Researcher: The target is an ACT domain-containing protein from Eubacteriales: MFVKQLSVFVENKQGALSDVVALLSENGINMRAISIADTQDFGVLRMIVQDCEKAKAVLKAEKVIVAVNEVVAVELADKPGALSEVLKVLSGGGVNVEYMYAFVNPVKQSSACVVLRATDNEKAAGLLKERNIPLISQEELDAI

The starting design is a 63-residue minibinder: GKPEIIVEIERKSENKVLLRFKEGDEVKGEMLVEDDPSVENFIELAKRIARRDKRPLRIEIKQ

In silico complex, binder last:
């Protein structure tokens, strides 16, 4: 049970990020979460969007380098230790987390959403389910 | 000096290609893409960066 993420290479220059965001907006594609890692040479933009396949097609038509990846989406209670518990479950099961990022749960006050990419996403999801840590489906993300 | 940019292009399956941007042995970024114009677009991105920064560029294709 995974959700789709866009990964985009962008040139590390003024306007590159805003151009990608504008292109998606102009095509009616809602952005649910975003993370960017910059290097000296380029940026890697990671996004959760409402219509990932449409977003990919729109970006490819403009010669943007884009891929779709699977990631694990986790609901966290907004309390101390929630993220630490997730990380301990994964570490204890020998799962390496390659990256993660968060966004505010649109339900107002009690939880956040975290997406993560593990080297072994299936094992990650299994370990979290065994501990009754709630995972968020693609359908649930699409409804937000 | 200005280190050489190395672009690695590695076929992983009939329809998937791994793109790597490297500096010496250090991988600075990678992405698994479809075997389509994304490959050429990645090469053009690397060429623009190399030209912008006046760095040498080498392209390696792994099979």
């Amino acid at each position: 049970m995974f959700v789709k993420q866009l990964s985009v290479f962008v040139e590390n220059k003024q306007g590159a990020l805003s151009d990608v965001v504008a292109l998606l907006s102009e095509n009616g594609i809602n952005m649910r979460a975003i993370s960017i890692a910059d290097t000296q040479d380029f940026g890697v933009l990671r996004m959760i969007v409402q219509d990932c396949e449409k977003a990919k097609a729109v970006l490819k038509a403009e010669k943007v380098i884009v891929a779709v990846n699977e990631v694990v989406a986790v609901e966290l209670a907004d309390k101390p230790g929630a993220l630490s518990e997730v990380l301990k479950v994964l570490s204890g099961g020998g799962v390496n987390v390659e990256y993660m990022y968060a966004f505010v749960n649109p339900v107002k006050q009690s939880s956040a959403c975290v997406v993560l990419r593990a080297t072994d996403n299936e094992k990650a999801a299994g370990l979290l389910k065994e501990r009754n840590i709630p995972l968020i489906s693609q359908e649930e993300l699409d409804a937000i | 000096g200005k280190p050489e940019i190395i672009v690695e292009i590695e076929r992983k399956s009939e329809n998937k290609v791994l793109l790597r941007f490297k500096e010496g042995d250090e991988v600075k970024g990678e992405m698994l893409v479809e075997d389509d114009p994304s490959v050429e677009n990645f090469i053009e991105l690397a060429k623009r960066i190399a030209r912008r920064d006046k760095r040498p560029l080498r392209i390696e294709i792994k099979q």

Modeller: Every structure and binding outcome here comes from prediction, not measurement.

Researcher: True or false: Phe42→Trp with Arg55→Met in the binder strengthens predicted binding.

Modeller: False; predicted binding gets much weaker. Binder Phe42, in the helix, rests against target Phe9 and Ile65, while loop residue Arg55 forms a salt bridge with target Asp41. The mutant has no reliable placement, so extra bulk and lost charge are both only possible causes.

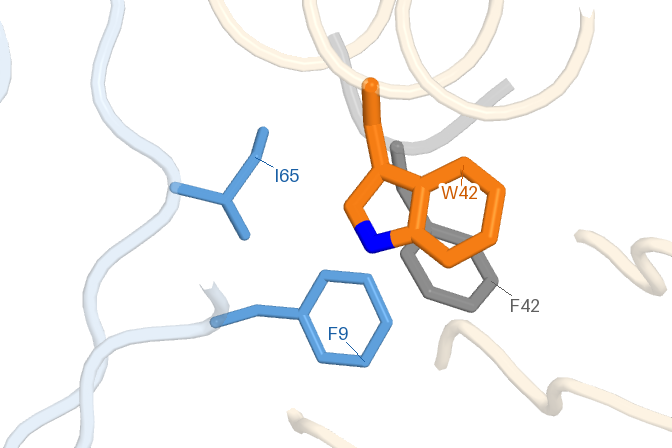
Binder Phe42→Trp beside target Phe9 and Ile65, with the old side chain gray, the new one orange and target residues blue. The close-ups each come from a single predicted structure, whose polar contacts are dashed; a bond that most other predictions lack is treated as absent in the text.

Researcher: Should I expect Leu19→Met with Leu32→Phe to boost binding?

Modeller: No, expect a decline. These binder strand residues only graze target Ile65 and Ala67, respectively. The mutant's docking is uncertain, and such marginal contacts don't explain why.

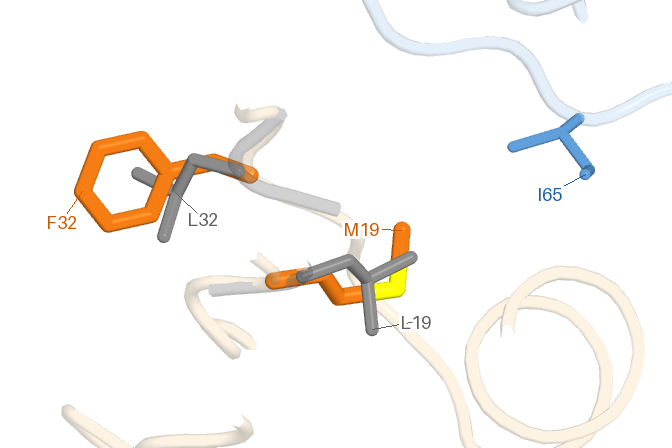
Binder Leu19→Met and Leu32→Phe, with target Ile65.

Researcher: Does Met31→Thr with Asn41→His impair binding?

Modeller: Yes, predicted binding is severely impaired. From the binder's third strand, Met31 lies across target Ser7, Val8, Phe9, Ile65, Val66 and Ala67, while helix residue Asn41 meets target Lys63. No convincing complex emerges. Short, polar threonine probably covers that largely nonpolar patch poorly, though histidine may contribute.

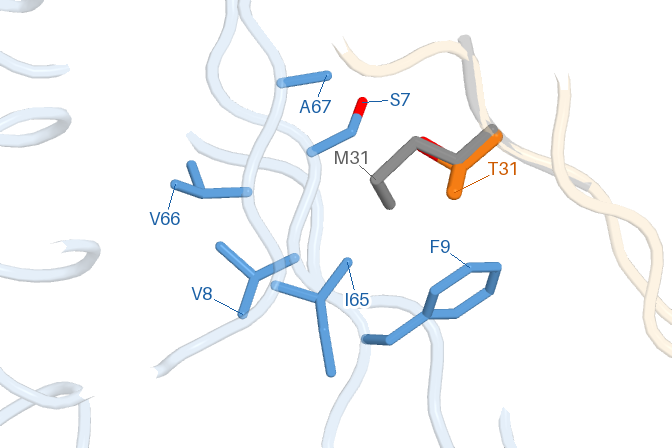
Binder Met31→Thr, overlaid on the parent pose, near target Phe9, Ile65 and Ala67.

Researcher: How is the thermodynamic favourability of binding affected by Lys28→Leu with Leu45→Phe?

Modeller: It is predicted to rise greatly, and this mutant becomes the parent sequence. On the third strand, Leu28 keeps lysine's contact with target Phe42 and adds Asp41. On the helix, Phe45 keeps leucine's contacts with target Glu11 and Ile65 and adds Phe9, Val10 and Phe42. Fuller burial of the target's aromatic rings plausibly helps, but neither substitution is isolated. Nearby, binder Ile49 gains contact with target Phe42, and binder Arg52 moves its hydrogen bond from the backbone of target Asn12 to that of Asp41.

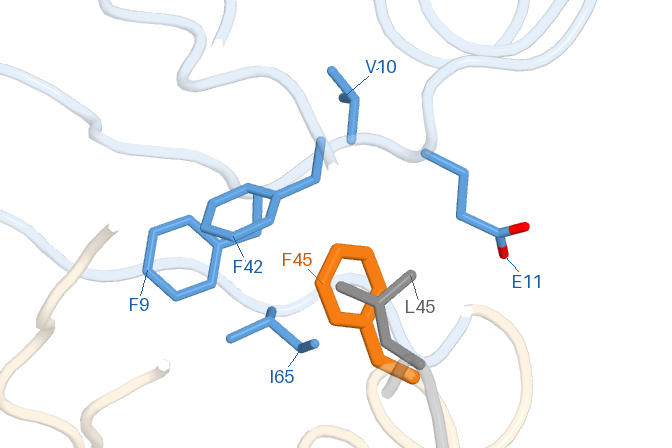
Binder Leu45→Phe with target Phe9, Val10, Glu11, Phe42 and Ile65.

Researcher: Is binding preserved in the mutant carrying Ile9→Leu and Lys16→Arg?

Modeller: Yes, it is essentially preserved in the prediction. These conservative changes sit on the binder's first and second strands, without lasting target contact before or after. Neither is carried forward.

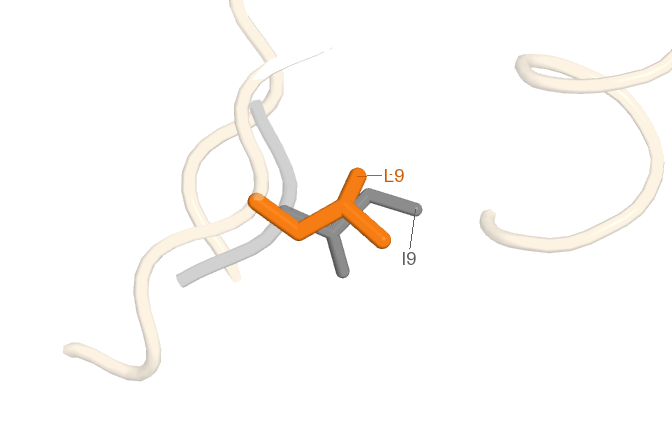
Binder Ile9→Leu, with no target residue close enough to draw.

Researcher: Does the Leu28→Phe, Ile49→Leu mutant bind less or more avidly than the parent sequence?

Modeller: Far less avidly, by prediction. Binder Leu28 and helix residue Ile49 both sit against target Asp41 and Phe42. The replacements remain hydrophobic, yet the mutant cannot be placed reliably, suggesting that shape matters beside this target loop.

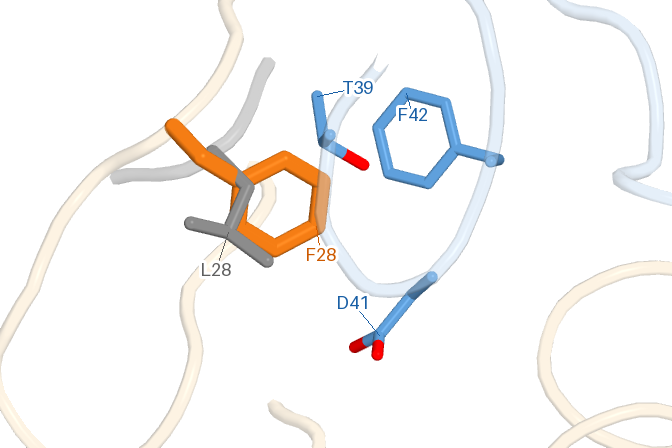
Binder Leu28→Phe, overlaid on the parent pose, with target Thr39, Asp41 and Phe42.

Researcher: True or false: Glu34→Lys with Phe45→Leu strengthens modelled binding.

Modeller: False; modelled binding weakens sharply. Binder Glu34, on the third strand, forms salt bridges with target Lys56 and Lys60, which would likely repel a lysine. Leucine also removes the binder ring that reaches target Phe9 and Phe42. Either could explain why no clear binding mode remains.

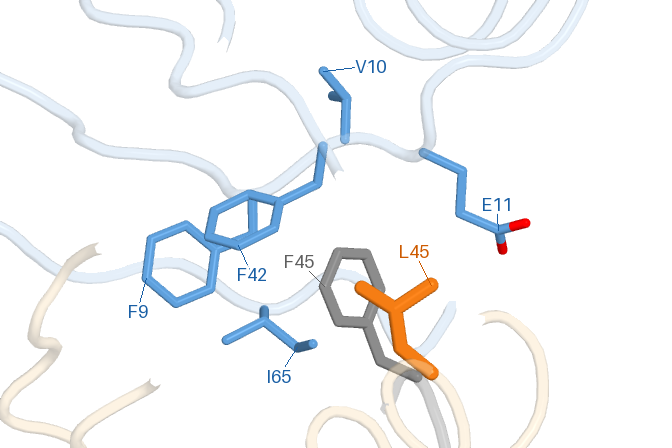
Binder Phe45→Leu, overlaid on the parent pose, near target Phe9, Phe42 and Ile65.

Researcher: Should I expect a boost from Met31→Ile with Phe42→Val?

Modeller: No, expect a steep decline. Binder Ile31 retains target Ser7, Val8 and Phe9 and gains Val44, but loses Ile65, Val66 and Ala67. Binder Val42 keeps target Ile65 but loses Phe9. These shorter, branched side chains seem unable to span the patch, and new contacts, including a backbone hydrogen bond from binder Leu32 to target Asn69, don't compensate.

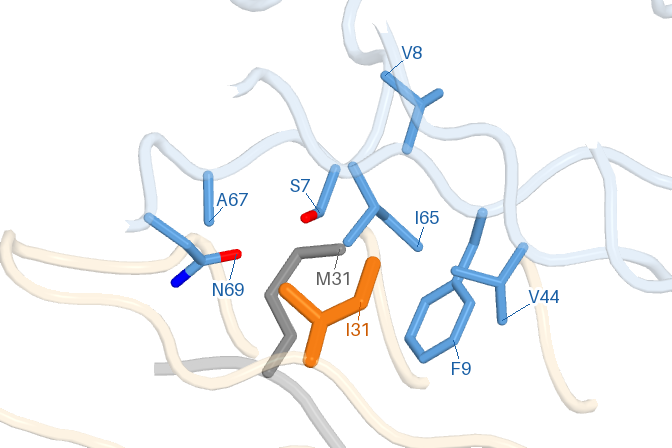
Binder Met31→Ile near target Ser7, Val8, Phe9, Val44 and Ile65.

Researcher: Does Met31→Leu with Phe45→Val impair binding?

Modeller: Yes, computed binding is heavily impaired, with no dependable bound structure. Both original binder residues touch target Phe9 and Ile65. Leucine lacks methionine's reach and valine is much smaller than phenylalanine, so hydrophobicity alone appears insufficient.

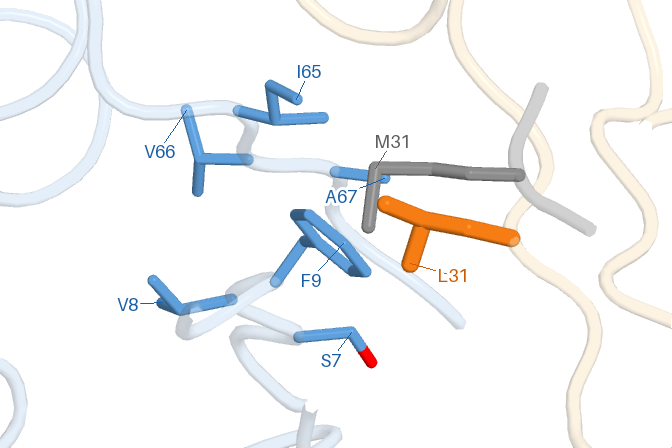
Binder Met31→Leu near target Phe9, Ile65, Val66 and Ala67.

Researcher: How do Phe21→Lys and Phe45→Trp affect the favourability of binding?

Modeller: Predicted favourability goes down a long way. On the binder's second strand, Phe21 lies against target Asp41 and Phe42; lysine still touches that ring and forms a salt bridge with the aspartate. Binder Trp45 meets the same target residues as Phe45. The contacts don't readily explain the loss, though partly burying a charge or accommodating a larger ring could be costly.

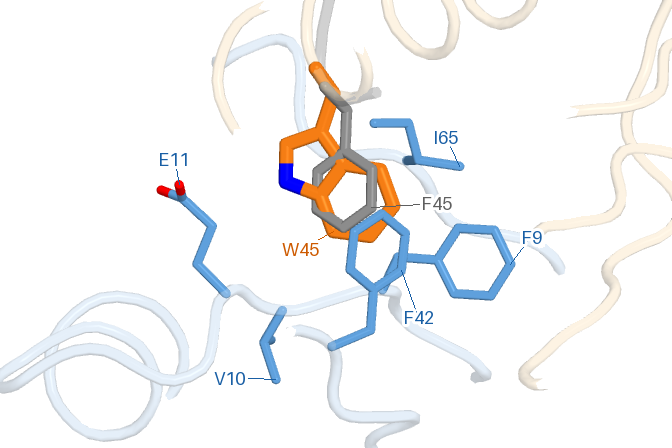
Binder Phe45→Trp with target Phe9, Val10, Glu11, Phe42 and Ile65.

Researcher: Is binding preserved with Val33→Trp and Asn41→Gln?

Modeller: No, predicted binding is greatly reduced. Binder Val33, on the third strand, only brushes target Val66 and Ala67, and binder Asn41 touches target Lys63. Larger side chains might crowd this edge, but the mutant's position is too uncertain to tell.

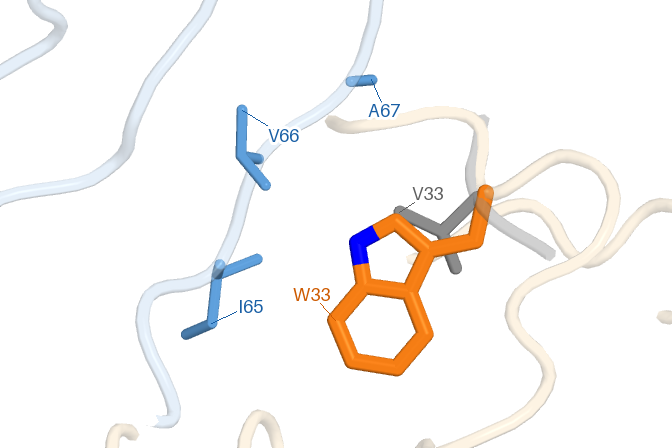
Binder Val33→Trp, overlaid on the parent pose, with target Ile65, Val66 and Ala67.

Researcher: Would Phe21→Gly with Ser38→Trp make binding less or more avid?

Modeller: Much less avid in the model, which finds no trustworthy complex. Glycine removes the binder ring lying against target Asp41 and Phe42 and may loosen the strand. Tryptophan adds bulk to the helix where serine just skims target Lys60. Either might be responsible.

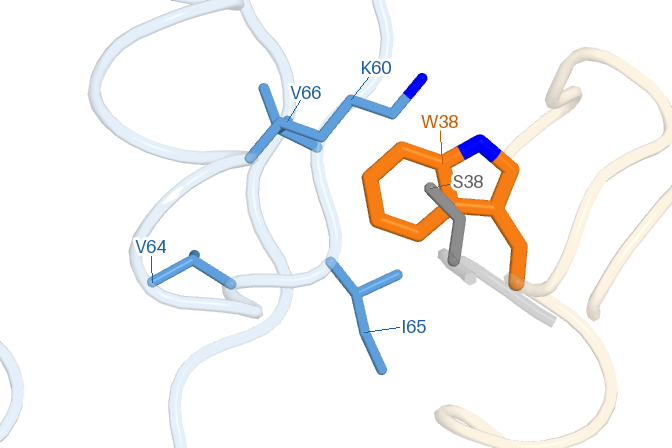
Binder Ser38→Trp with target Lys60, Val64, Ile65 and Val66.

Researcher: True or false: Glu34→Val with Asp53→Leu strengthens computed binding.

Modeller: False; computed binding is far weaker, and the docking is unresolved. Replacing Asp53 on the binder's helix could relieve repulsion from target Asp41, but valine cannot keep the salt bridges to target Lys56 and Lys60. That loss may outweigh any relief.

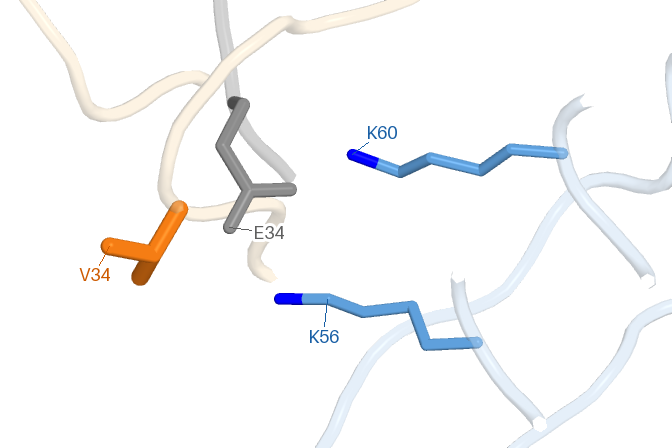
Binder Glu34→Val, overlaid on the parent pose, with target Lys56 and Lys60.

Researcher: Should I expect Leu28→Tyr with Glu34→Tyr to boost binding?

Modeller: No, expect a large decline. One tyrosine may be too bulky for leucine's place against target Asp41 and Phe42, and the other lacks the charge that pairs with target Lys56 and Lys60. There is no credible bound structure to check either idea against.

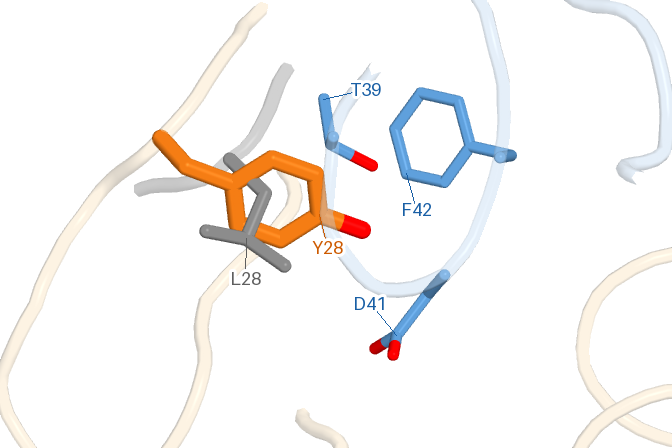
Binder Leu28→Tyr, overlaid on the parent pose, with target Thr39, Asp41 and Phe42.

Researcher: Does Gly29→Val with Met31→Thr impair binding?

Modeller: Yes, predicted binding suffers badly, leaving the placement uncertain. Binder Gly29 lightly touches target Phe9 and Phe42 from the third strand, where valine may not fit. Threonine again shortens the side chain spanning target Phe9 and Ile65, although it has a companion substitution both times.

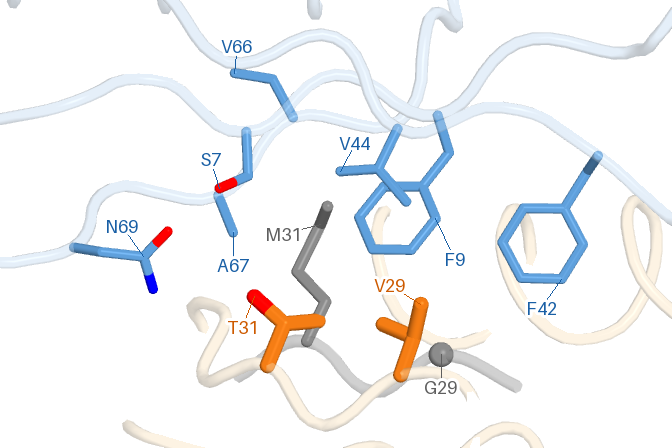
Binder Met31→Thr and Gly29→Val near target Phe9, Phe42 and Ala67.

Researcher: What happens to the favourability of binding with Phe21→Leu and Met31→Phe?

Modeller: It is predicted to fall steeply, with no well-defined complex. The binder loses an aromatic partner for target Phe42 and gains a rigid ring where flexible methionine follows the target's strands. Either could spoil the fit.

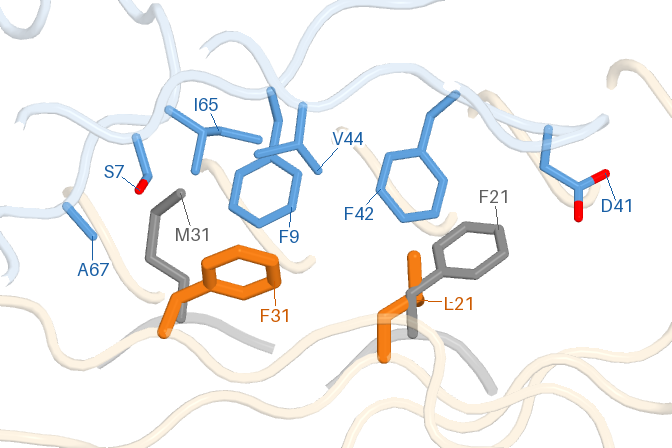
Binder Met31→Phe and Phe21→Leu near target Phe9, Asp41, Phe42 and Ile65.

Researcher: Is binding preserved in the Phe42→Met, Phe45→Met mutant?

Modeller: No, modelled binding is much reduced, and no reliable arrangement appears. Both rings on the binder's helix contact target Phe9 and Ile65. Methionine presumably cannot reproduce their broad, flat packing surfaces.

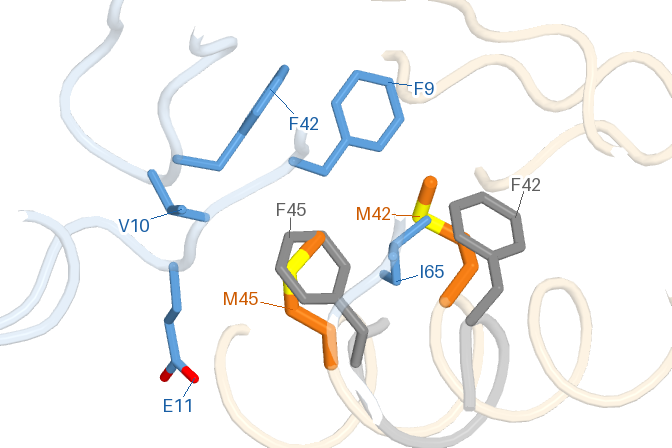
Binder Phe45→Met and Phe42→Met near target Phe9, Phe42 and Ile65.

Researcher: Does the Ile9→Leu, Glu23→Ser mutant bind less or more avidly than the parent sequence?

Modeller: More avidly, by prediction, and both substitutions are kept. Glu23, on the binder's second strand, puts a negative charge near target Asp41, whereas neutral serine merely grazes it. Relieved repulsion is the likelier explanation, since binder Leu9 has no persistent target contact and made little difference alongside Lys16→Arg. Still, Glu23→Ser never appears alone.

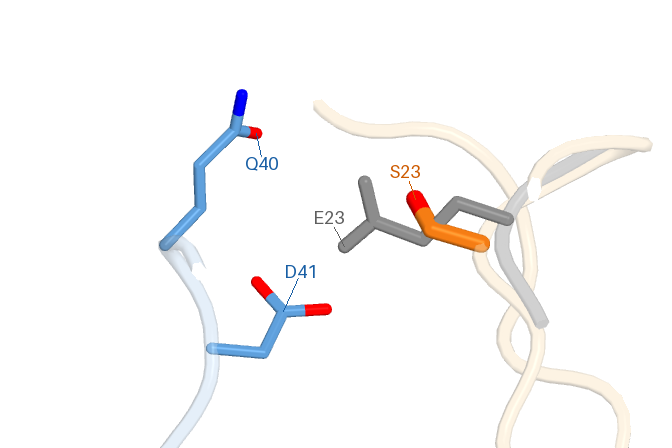
Binder Glu23→Ser with target Gln40 and Asp41.

Researcher: Which design is best overall?

Modeller: The one carrying Ile9→Leu, Glu23→Ser, Lys28→Leu and Leu45→Phe. It has a confidently modelled interface and is predicted to bind far better than the starting design.

Its sequence is: GKPEIIVELERKSENKVLLRFKSGDEVLGEMLVEDDPSVENFIEFAKRIARRDKRPLRIEIKQ

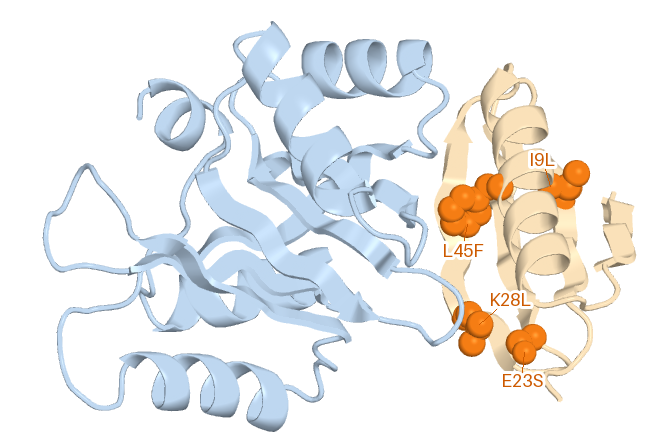
The final complex, with the target pale blue, the binder pale orange and side chains that differ from the start as orange spheres.

Researcher: What does this target want from a binder?

Modeller: The predictions favour close hydrophobic coverage of target Phe9, Ile65 and Phe42. On the binder, that means flexible Met31 across the target's strands, aromatic Phe42 and Phe45 on the helix, and Phe21, Leu28 and Ile49 against the target loop bearing Asp41 and Phe42.

Around that core, they favour complementary charge: binder Glu34 facing target Lys56 and Lys60, binder Asp36 facing target Lys60, binder Arg48 facing target Glu11, and binder Lys2 and Arg55 facing target Asp41. A small neutral residue seems preferable to an acid at binder position 23, although binder Asp53 remains near the same target aspartate.

Because the substitutions come in pairs, individual preferences are inferences. With that caution, the predictions argue against branching or a ring at binder position 31, replacing the interface phenylalanines, removing the acid at 34, or adding bulk at 28, 29, 33 or 38.